# Designing an antibody against a Clostridium ASCH domain protein

The target was an ASCH domain-containing protein from Clostridium.

Target sequence: MEHYMTLFEKPFNLIKSREKIIEVRLNDKKRQLIRIGDLITFYKFPEKEEILTVKVLDKYVFEDFEQLYSNFDFSLFGCEEYTMKRMIDETYAIYTSEQEKVYGALGIKICLI

Starting antibody Fv, numbered sequentially along each chain: VH: QVQLKESGPGLVAPSQSLSITCTVSGFSLSSSFVHWVRQPPGKGLEWLGIILPNGVADYDSALMSRLSISKDNSKSQVFLKMNSLQSTDTAMYYCASENRELGITLAYWGQGTLVTVSA VL: DVLMTQTPLSLPVSLGDQASISCRSSQILDPYFGEAYVEWYLQKPGQSPKLLIYKASNRASGVPDRFSGSGSGTDFTLKISGVEAEDLGVYYCFQATLDSYTFGGGTQLEIK

Folding the sequences together gives this model.
Amino acid sequence: MEHYMTLFEKPFNLIKSREKIIEVRLNDKKRQLIRIGDLITFYKFPEKEEILTVKVLDKYVFEDFEQLYSNFDFSLFGCEEYTMKRMIDETYAIYTSEQEKVYGALGIKICLI
Amino acid sequence: QVQLKESGPGLVAPSQSLSITCTVSGFSLSSSFVHWVRQPPGKGLEWLGIILPNGVADYDSALMSRLSISKDNSKSQVFLKMNSLQSTDTAMYYCASENRELGITLAYWGQGTLVTVSA
Amino acid sequence: DVLMTQTPLSLPVSLGDQASISCRSSQILDPYFGEAYVEWYLQKPGQSPKLLIYKASNRASGVPDRFSGSGSGTDFTLKISGVEAEDLGVYYCFQATLDSYTFGGGTQLEIK
Repeated sequence: MEHYMTLFEKPFNLIKSREKIIEVRLNDKKRQLIRIGDLITFYKFPEKEEILTVKVLDKYVFEDFEQLYSNFDFSLFGCEEYTMKRMIDETYAIYTSEQEKVYGALGIKICLI
Repeated sequence: QVQLKESGPGLVAPSQSLSITCTVSGFSLSSSFVHWVRQPPGKGLEWLGIILPNGVADYDSALMSRLSISKDNSKSQVFLKMNSLQSTDTAMYYCASENRELGITLAYWGQGTLVTVSA
Repeated sequence: DVLMTQTPLSLPVSLGDQASISCRSSQILDPYFGEAYVEWYLQKPGQSPKLLIYKASNRASGVPDRFSGSGSGTDFTLKISGVEAEDLGVYYCFQATLDSYTFGGGTQLEIK
């Protein structure tokens, strides 16, 4: 199955350079449909002209983002020098705590193809 | 001058499939993003899905098991298909295209076509 | 999934009044000091929706300057200064951030 998603420029570039191996999202209804072996085409937001295609290698579901980040070396997110506080602060610059409580956190392990 | 026009079946029986064609002019489908939107009578607008320049489609999560969007660039046509129709699928159906230069998502709208799902 | 909660549902006004319509999203729409891809539409009876505002605050071509959009983060507002009879209809907010697309529930602007 093939999925359409977009990325802000920084995470897009980190995946392009293979520095980011785990993409982080809410585990909302649409993300729950992603299966191991599926393809994701990422468009760079907002222009949506540049793309990357990845294969899903694994999925990790957690109750919240802190639990997700606690289970992996931050280098896998492209955030090697980050503190947990910085990881969480930047996550909440996009998602709200209410969304986190409703959906939980999802890590998607990917490989550029 | 960008134009979009929907053409659909009008009346459809429950459990049947719906097919609507959006015919476009004034722009190339091969470089365009086209959206589908519906509006049940007396209710609000609902986003249904998008088709990308490369032909990949995405859908509202609640409806994606029943929806399919495809296109024919050479005929300037976008197609919406919906299976397993119910009376709650009665709605005005619109197609809309983006203005990519200004970053406007639903810049140009068709006039809509009414689809009634009735026994 | 991103929700857009639009208030009020119905907004009765006298001609010449100011009107204010609010939308609140369940997700931050302009992270990293970015632009919020929020659009506002007016739908008059029997017509397709017509764009008023894009990127939260930009008026579309031909839209009178009595319409203004504002907001950031999760809170967005459409204001109409000096409501005219041609402004009556249903207003919708819409967000298009990343790969998510959501309409608000609508606000009916009507004469009291």

All structures and binding effects described here were computed, and none was tested by experiment.

## 1. Light L98I

The light L98I mutation in CDR-L3 left computed binding about level, so the starting design remained the running best. Leucine had rested against target Thr6, Leu7, Phe8 and Phe45. Isoleucine, which branches closer to the backbone, kept only Phe8, and neighboring light Asp99 lost its hydrogen bond to the target Thr6 backbone. The contacts did not explain why these losses were tolerated.

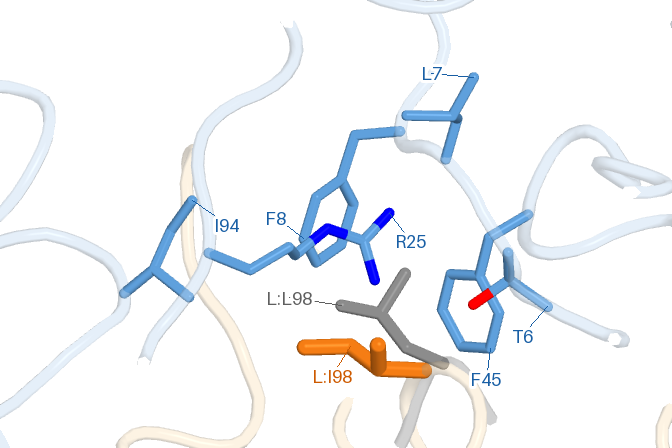
Light L98I near target Thr6, Leu7, Phe8 and Phe45, with the old side chain gray, the new one orange and target residues blue. Here and below, any dashes link polar atoms that lie close in one sampled model; the text goes by what most predictions agree on, which may be fewer bonds.

## 2. Light Y32F

Light Y32F, in CDR-L1, was predicted to boost binding and became the running best. Tyrosine had touched target Phe8 and Ile94; phenylalanine kept both and added Glu90 and Ala93 on the target helix. Removing the hydroxyl may have let the ring settle more closely onto this largely nonpolar patch. Elsewhere, heavy Arg100 gained a hydrogen bond to the target Pro46 backbone, while light Asp1 and Ser26 lost their backbone hydrogen bonds to the target.

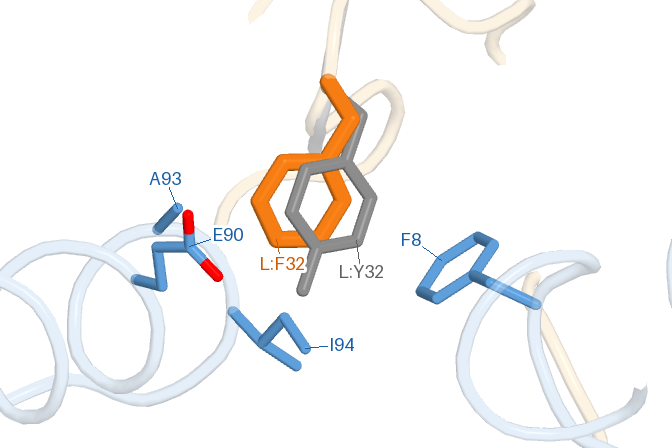
Light Y32F with target Phe8, Glu90, Ala93 and Ile94.

## 3. Light F33L

Predicted binding hardly moved with light F33L, and the mutation was not kept. This CDR-L1 phenylalanine had made no consistent contact with the target, whereas leucine reached target Phe8 and Phe45. Extra hydrophobic contact was apparently not enough on its own.

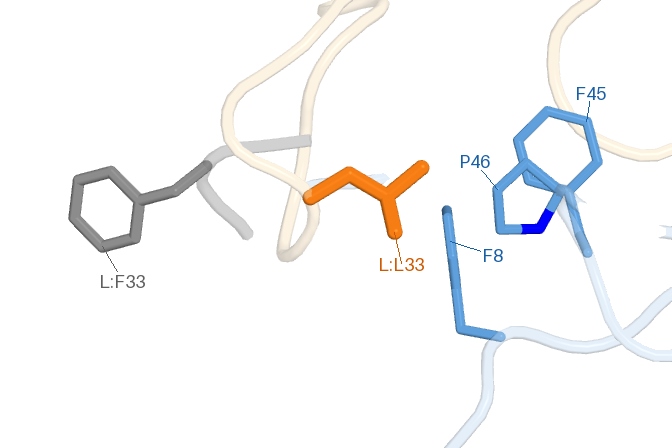
Light F33L beside target Phe8, Phe45 and Pro46.

## 4. Light Y101W

The light Y101W mutant was expected to be a weaker binder than the running best and was dropped. The CDR-L3 tyrosine had hydrogen-bonded to target Tyr4, while tryptophan only leaned against it. The larger ring probably could not make up for the missing hydroxyl, although heavy Arg100 also rearranged its contacts.

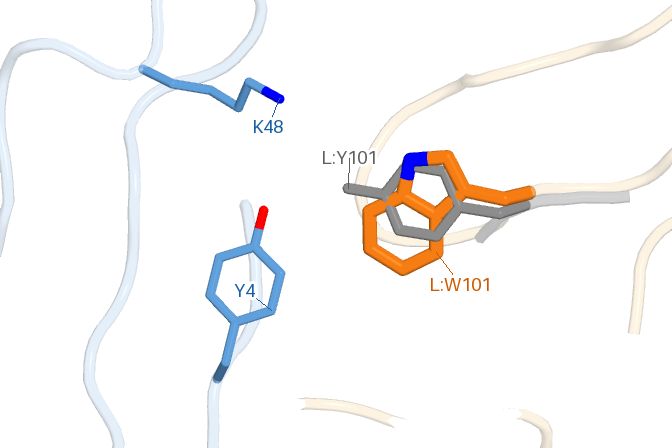
Light Y101W with target Tyr4 and Lys48.

## 5. Light L98Q

With light L98Q, the antibody was about as likely to bind, by the model, and leucine stayed. Glutamine preserved the contacts with target Phe8 and Phe45, gave up Leu7, and hydrogen-bonded to both the side chain and backbone of Thr6. Those bonds may have offset the cost of placing an amide on a partly hydrophobic surface.

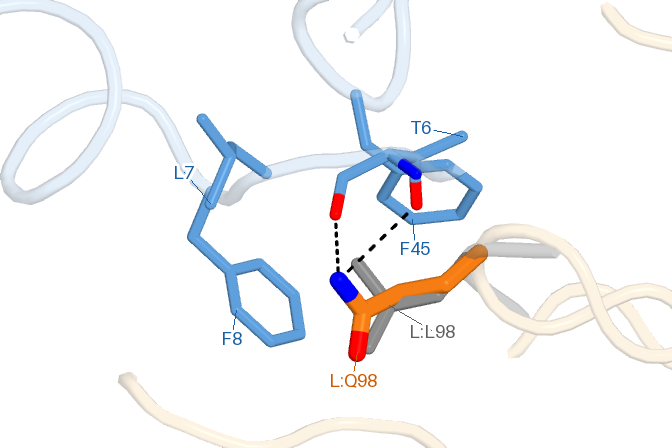
Light L98Q among target Thr6, Leu7, Phe8 and Phe45.

## 6. Light T97D

Light T97D, in CDR-L3, sent computed binding down and was not carried forward. Both threonine and aspartate merely grazed target Phe45, so direct contacts offered no explanation. The added charge may have acted indirectly: light Asp99 gained a salt bridge to target Arg31, while heavy Arg100 lost contacts with target Pro46 and Lys48.

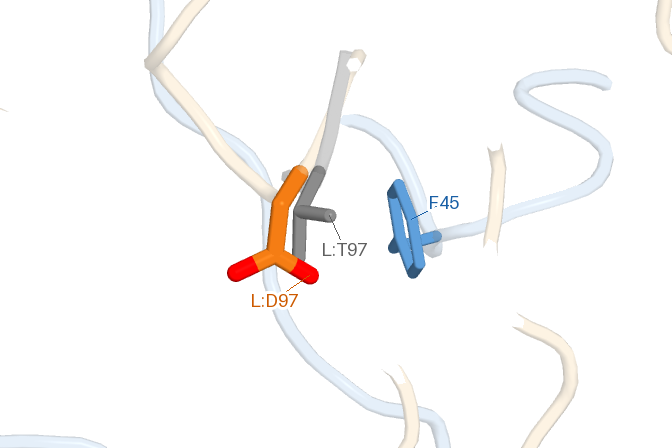
Light T97D near target Phe45.

## 7. Light D99P

The light D99P mutant was predicted to bind far worse and was discarded. This CDR-L3 aspartate had lain along the target strand at Tyr4, Met5 and Thr6, hydrogen-bonding to Thr6 through both its backbone and side chain and forming a salt bridge with target Arg25. Proline made only glancing contacts. It has neither a carboxylate nor a backbone NH, which likely explained the loss of this network.

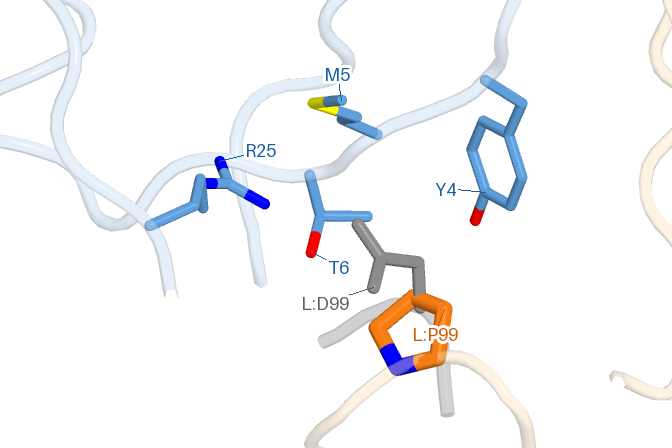
Light D99P with target Tyr4, Met5, Thr6 and Arg25.

## 8. Heavy D58Y

With heavy D58Y in CDR-H2, computed binding went down sharply, and the running best stood. Aspartate had touched target Tyr4 and formed a salt bridge with target Lys30. Tyrosine kept only the Tyr4 contact, and heavy Ile50 and Leu52 lost their hold on that same ring. The bulky, neutral replacement seemed both to remove a charge pair and to disturb its neighbors.

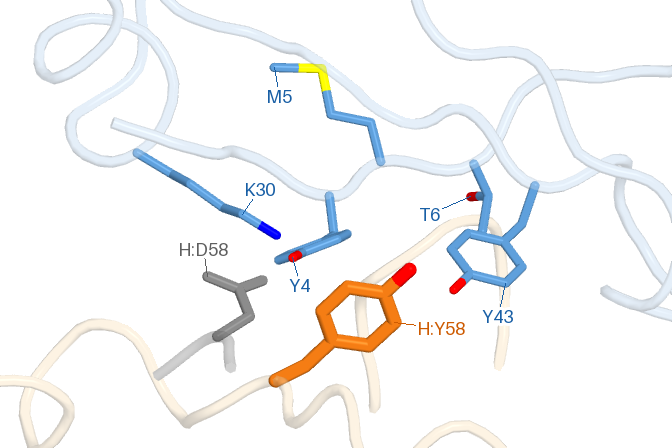
Heavy D58Y near target Tyr4, Lys30 and Tyr43.

## 9. Light Q27Y

Light Q27Y made the antibody much less likely to bind, by the model, and was set aside. The CDR-L1 glutamine had hydrogen-bonded to target Gln99; tyrosine instead lay against target Tyr95 and Gln99. A slim polar amide may have suited this spot better than a ring, though that exchange did not clearly account for so large a drop.

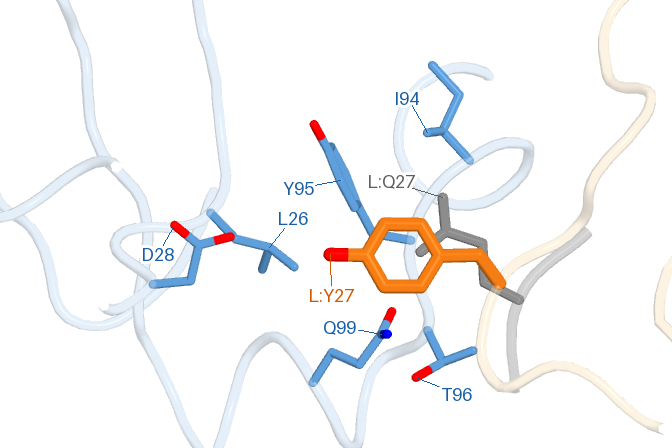
Light Q27Y with target Ile94, Tyr95, Thr96 and Gln99.

## 10. Light P31R

Light P31R, also in CDR-L1, was predicted to diminish binding greatly, so proline was retained. Proline had nestled against target Phe8, Ala93 and Ile94, while arginine touched only Ala93. Light Asp99 also lost part of its grip on target Met5 and Thr6. A long, charged side chain probably fitted this nonpolar patch poorly, and proline's rigidity may have helped shape the loop.

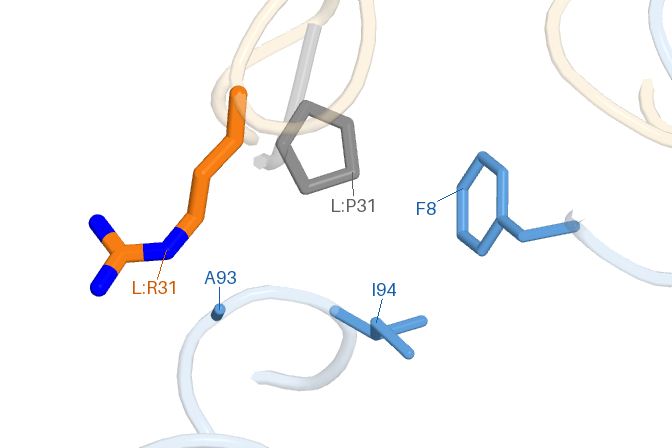
Light P31R beside target Phe8, Ala93 and Ile94.

## 11. Heavy L52A

The heavy L52A mutant was expected to be a stronger binder and became the running best, with light Y32F still in place. Like leucine, alanine touched target Tyr4 and Tyr43 from CDR-H2. Around it, heavy Phe33 gained contact with target Tyr4, heavy Pro53 met target Tyr43, and the heavy Asn54 backbone hydrogen-bonded to that same tyrosine. The smaller side chain plausibly let its neighbors approach the target's strands, outweighing the hydrogen bonds that heavy Arg100 lost to target Pro46 and Glu47.

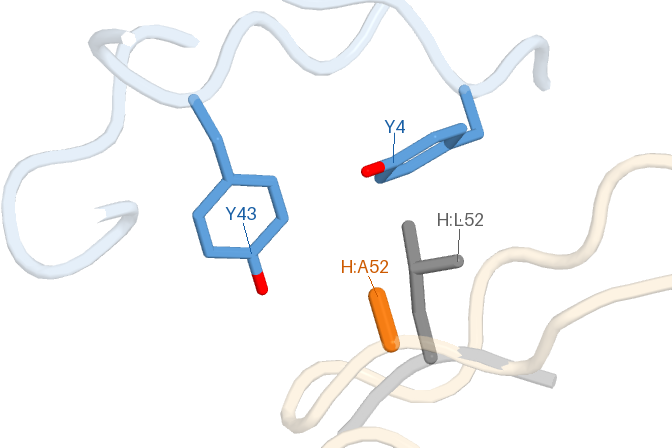
Heavy L52A with target Tyr4 and Tyr43.

## 12. Light D99R

Light D99R was predicted to bind far worse than the new running best and was rejected. Aspartate's hydrogen bonds to target Thr6 and salt bridge to target Arg25 vanished, leaving arginine just brushing Thr6. Light Leu98 also lost contacts, and light Tyr101 lost its hydrogen bond to target Tyr4. As with proline, the missing carboxylate was a likely cause, perhaps compounded here by repulsion from target Arg25.

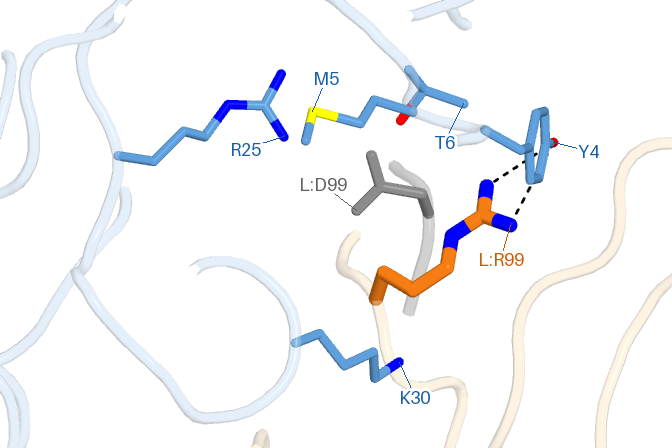
Light D99R near target Tyr4, Met5, Thr6 and Arg25.

## 13. Heavy R100K

Heavy R100K, in CDR-H3, made no clear difference to computed binding and was not adopted. Arginine's hydrogen bond to the target Lys48 backbone gave way to a salt bridge between lysine and target Glu49. This target loop seemed to offer a partner to either flexible, positive side chain.

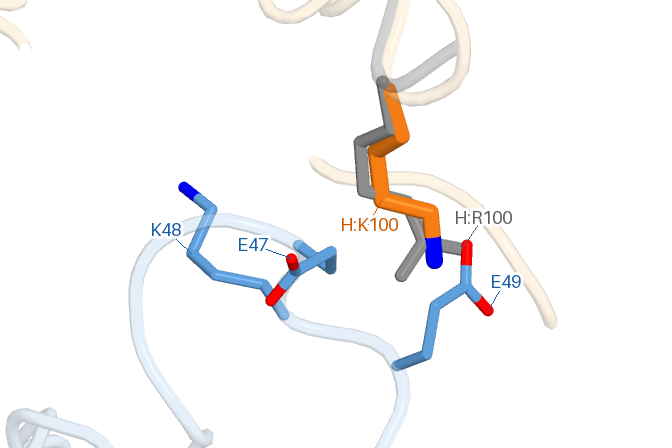
Heavy R100K beside target Glu47, Lys48 and Glu49.

## 14. Heavy D58E

Heavy D58E was predicted to diminish binding, so aspartate stayed. Glutamate still touched target Tyr4, but formed its salt bridge with target Arg31 in place of Lys30. Both replacements at this position lost Lys30, suggesting that aspartate's shorter reach mattered. Keeping a charge pair may have been why glutamate cost less than tyrosine had.

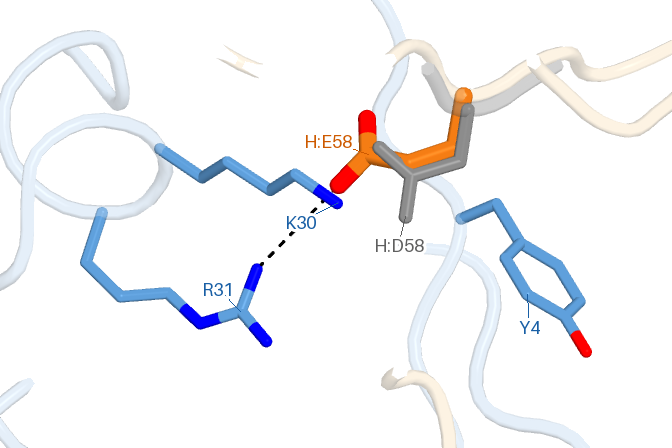
Heavy D58E with target Tyr4, Lys30 and Arg31.

## 15. Heavy Y59R

The heavy Y59R mutant was expected to bind about as well as the running best, which stayed unchanged. Both residues hydrogen-bonded to target Lys30 through the CDR-H2 backbone, which probably explained why such different side chains were interchangeable.

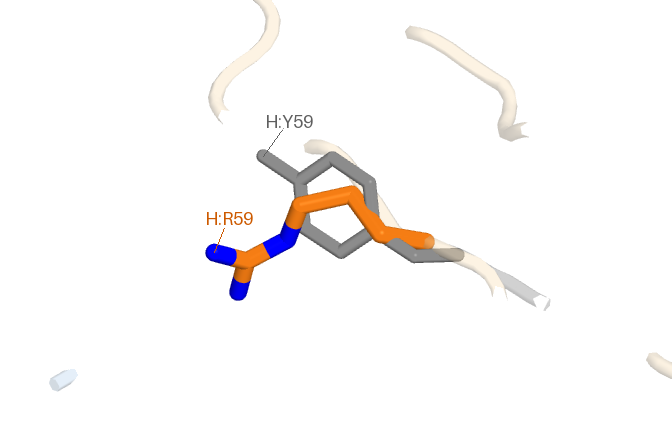
Heavy Y59R, with no target residue near enough to show.

## 16. Light L98I

Light L98I, now alongside light Y32F and heavy L52A, again left computed binding essentially unchanged and was not kept. This time isoleucine matched leucine's contacts with target Thr6, Leu7, Phe8 and Phe45, although light Asp99 lost some packing and heavy Asn54 lost a hydrogen bond to target Tyr43. Every residue tried here retained target Phe8, possibly the contact that mattered most at this position.

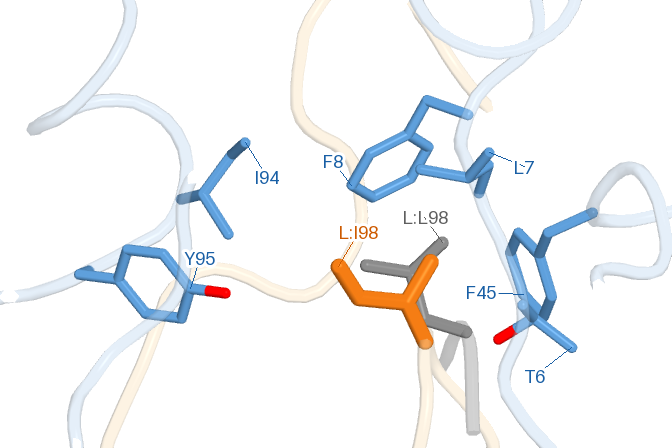
Light L98I among target Thr6, Leu7, Phe8 and Phe45.

## What the predictions favored

The best design overall combined light Y32F and heavy L52A, and was predicted to bind far better than the starting antibody, with a confidently modeled interface.

Final sequence: VH: QVQLKESGPGLVAPSQSLSITCTVSGFSLSSSFVHWVRQPPGKGLEWLGIIAPNGVADYDSALMSRLSISKDNSKSQVFLKMNSLQSTDTAMYYCASENRELGITLAYWGQGTLVTVSA VL: DVLMTQTPLSLPVSLGDQASISCRSSQILDPFFGEAYVEWYLQKPGQSPKLLIYKASNRASGVPDRFSGSGSGTDFTLKISGVEAEDLGVYYCFQATLDSYTFGGGTQLEIK

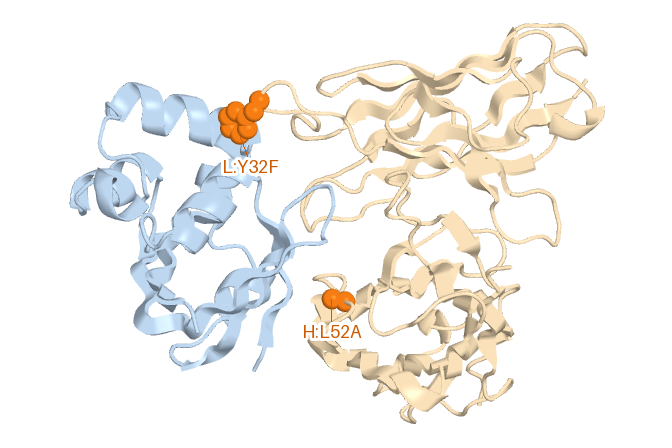
The final complex, with the target pale blue, the antibody pale orange and the side chains of light Y32F and heavy L52A as orange spheres.

The predictions favored precisely placed aspartates at light 99, facing target Thr6 and Arg25, and at heavy 58, facing target Lys30. On the target patch formed by Phe8, Ala93 and Ile94, they preferred nonpolar residues, light Pro31 and Phe32. Against target Tyr4 and Tyr43, they favored a small residue at heavy 52, apparently to leave room for its neighbors. Hydrogen-bonding side chains fared best at light Gln27 and Tyr101, opposite target Gln99 and Tyr4 respectively.

Light 33 and 98 and heavy 59 and 100 tolerated the substitutions tried, without gain. The changes to avoid, by the model, were replacing either key aspartate (even with glutamate at heavy 58), putting arginine at light 31 or aspartate at light 97, and trading the hydrogen bonds at light 27 or 101 for aromatic bulk.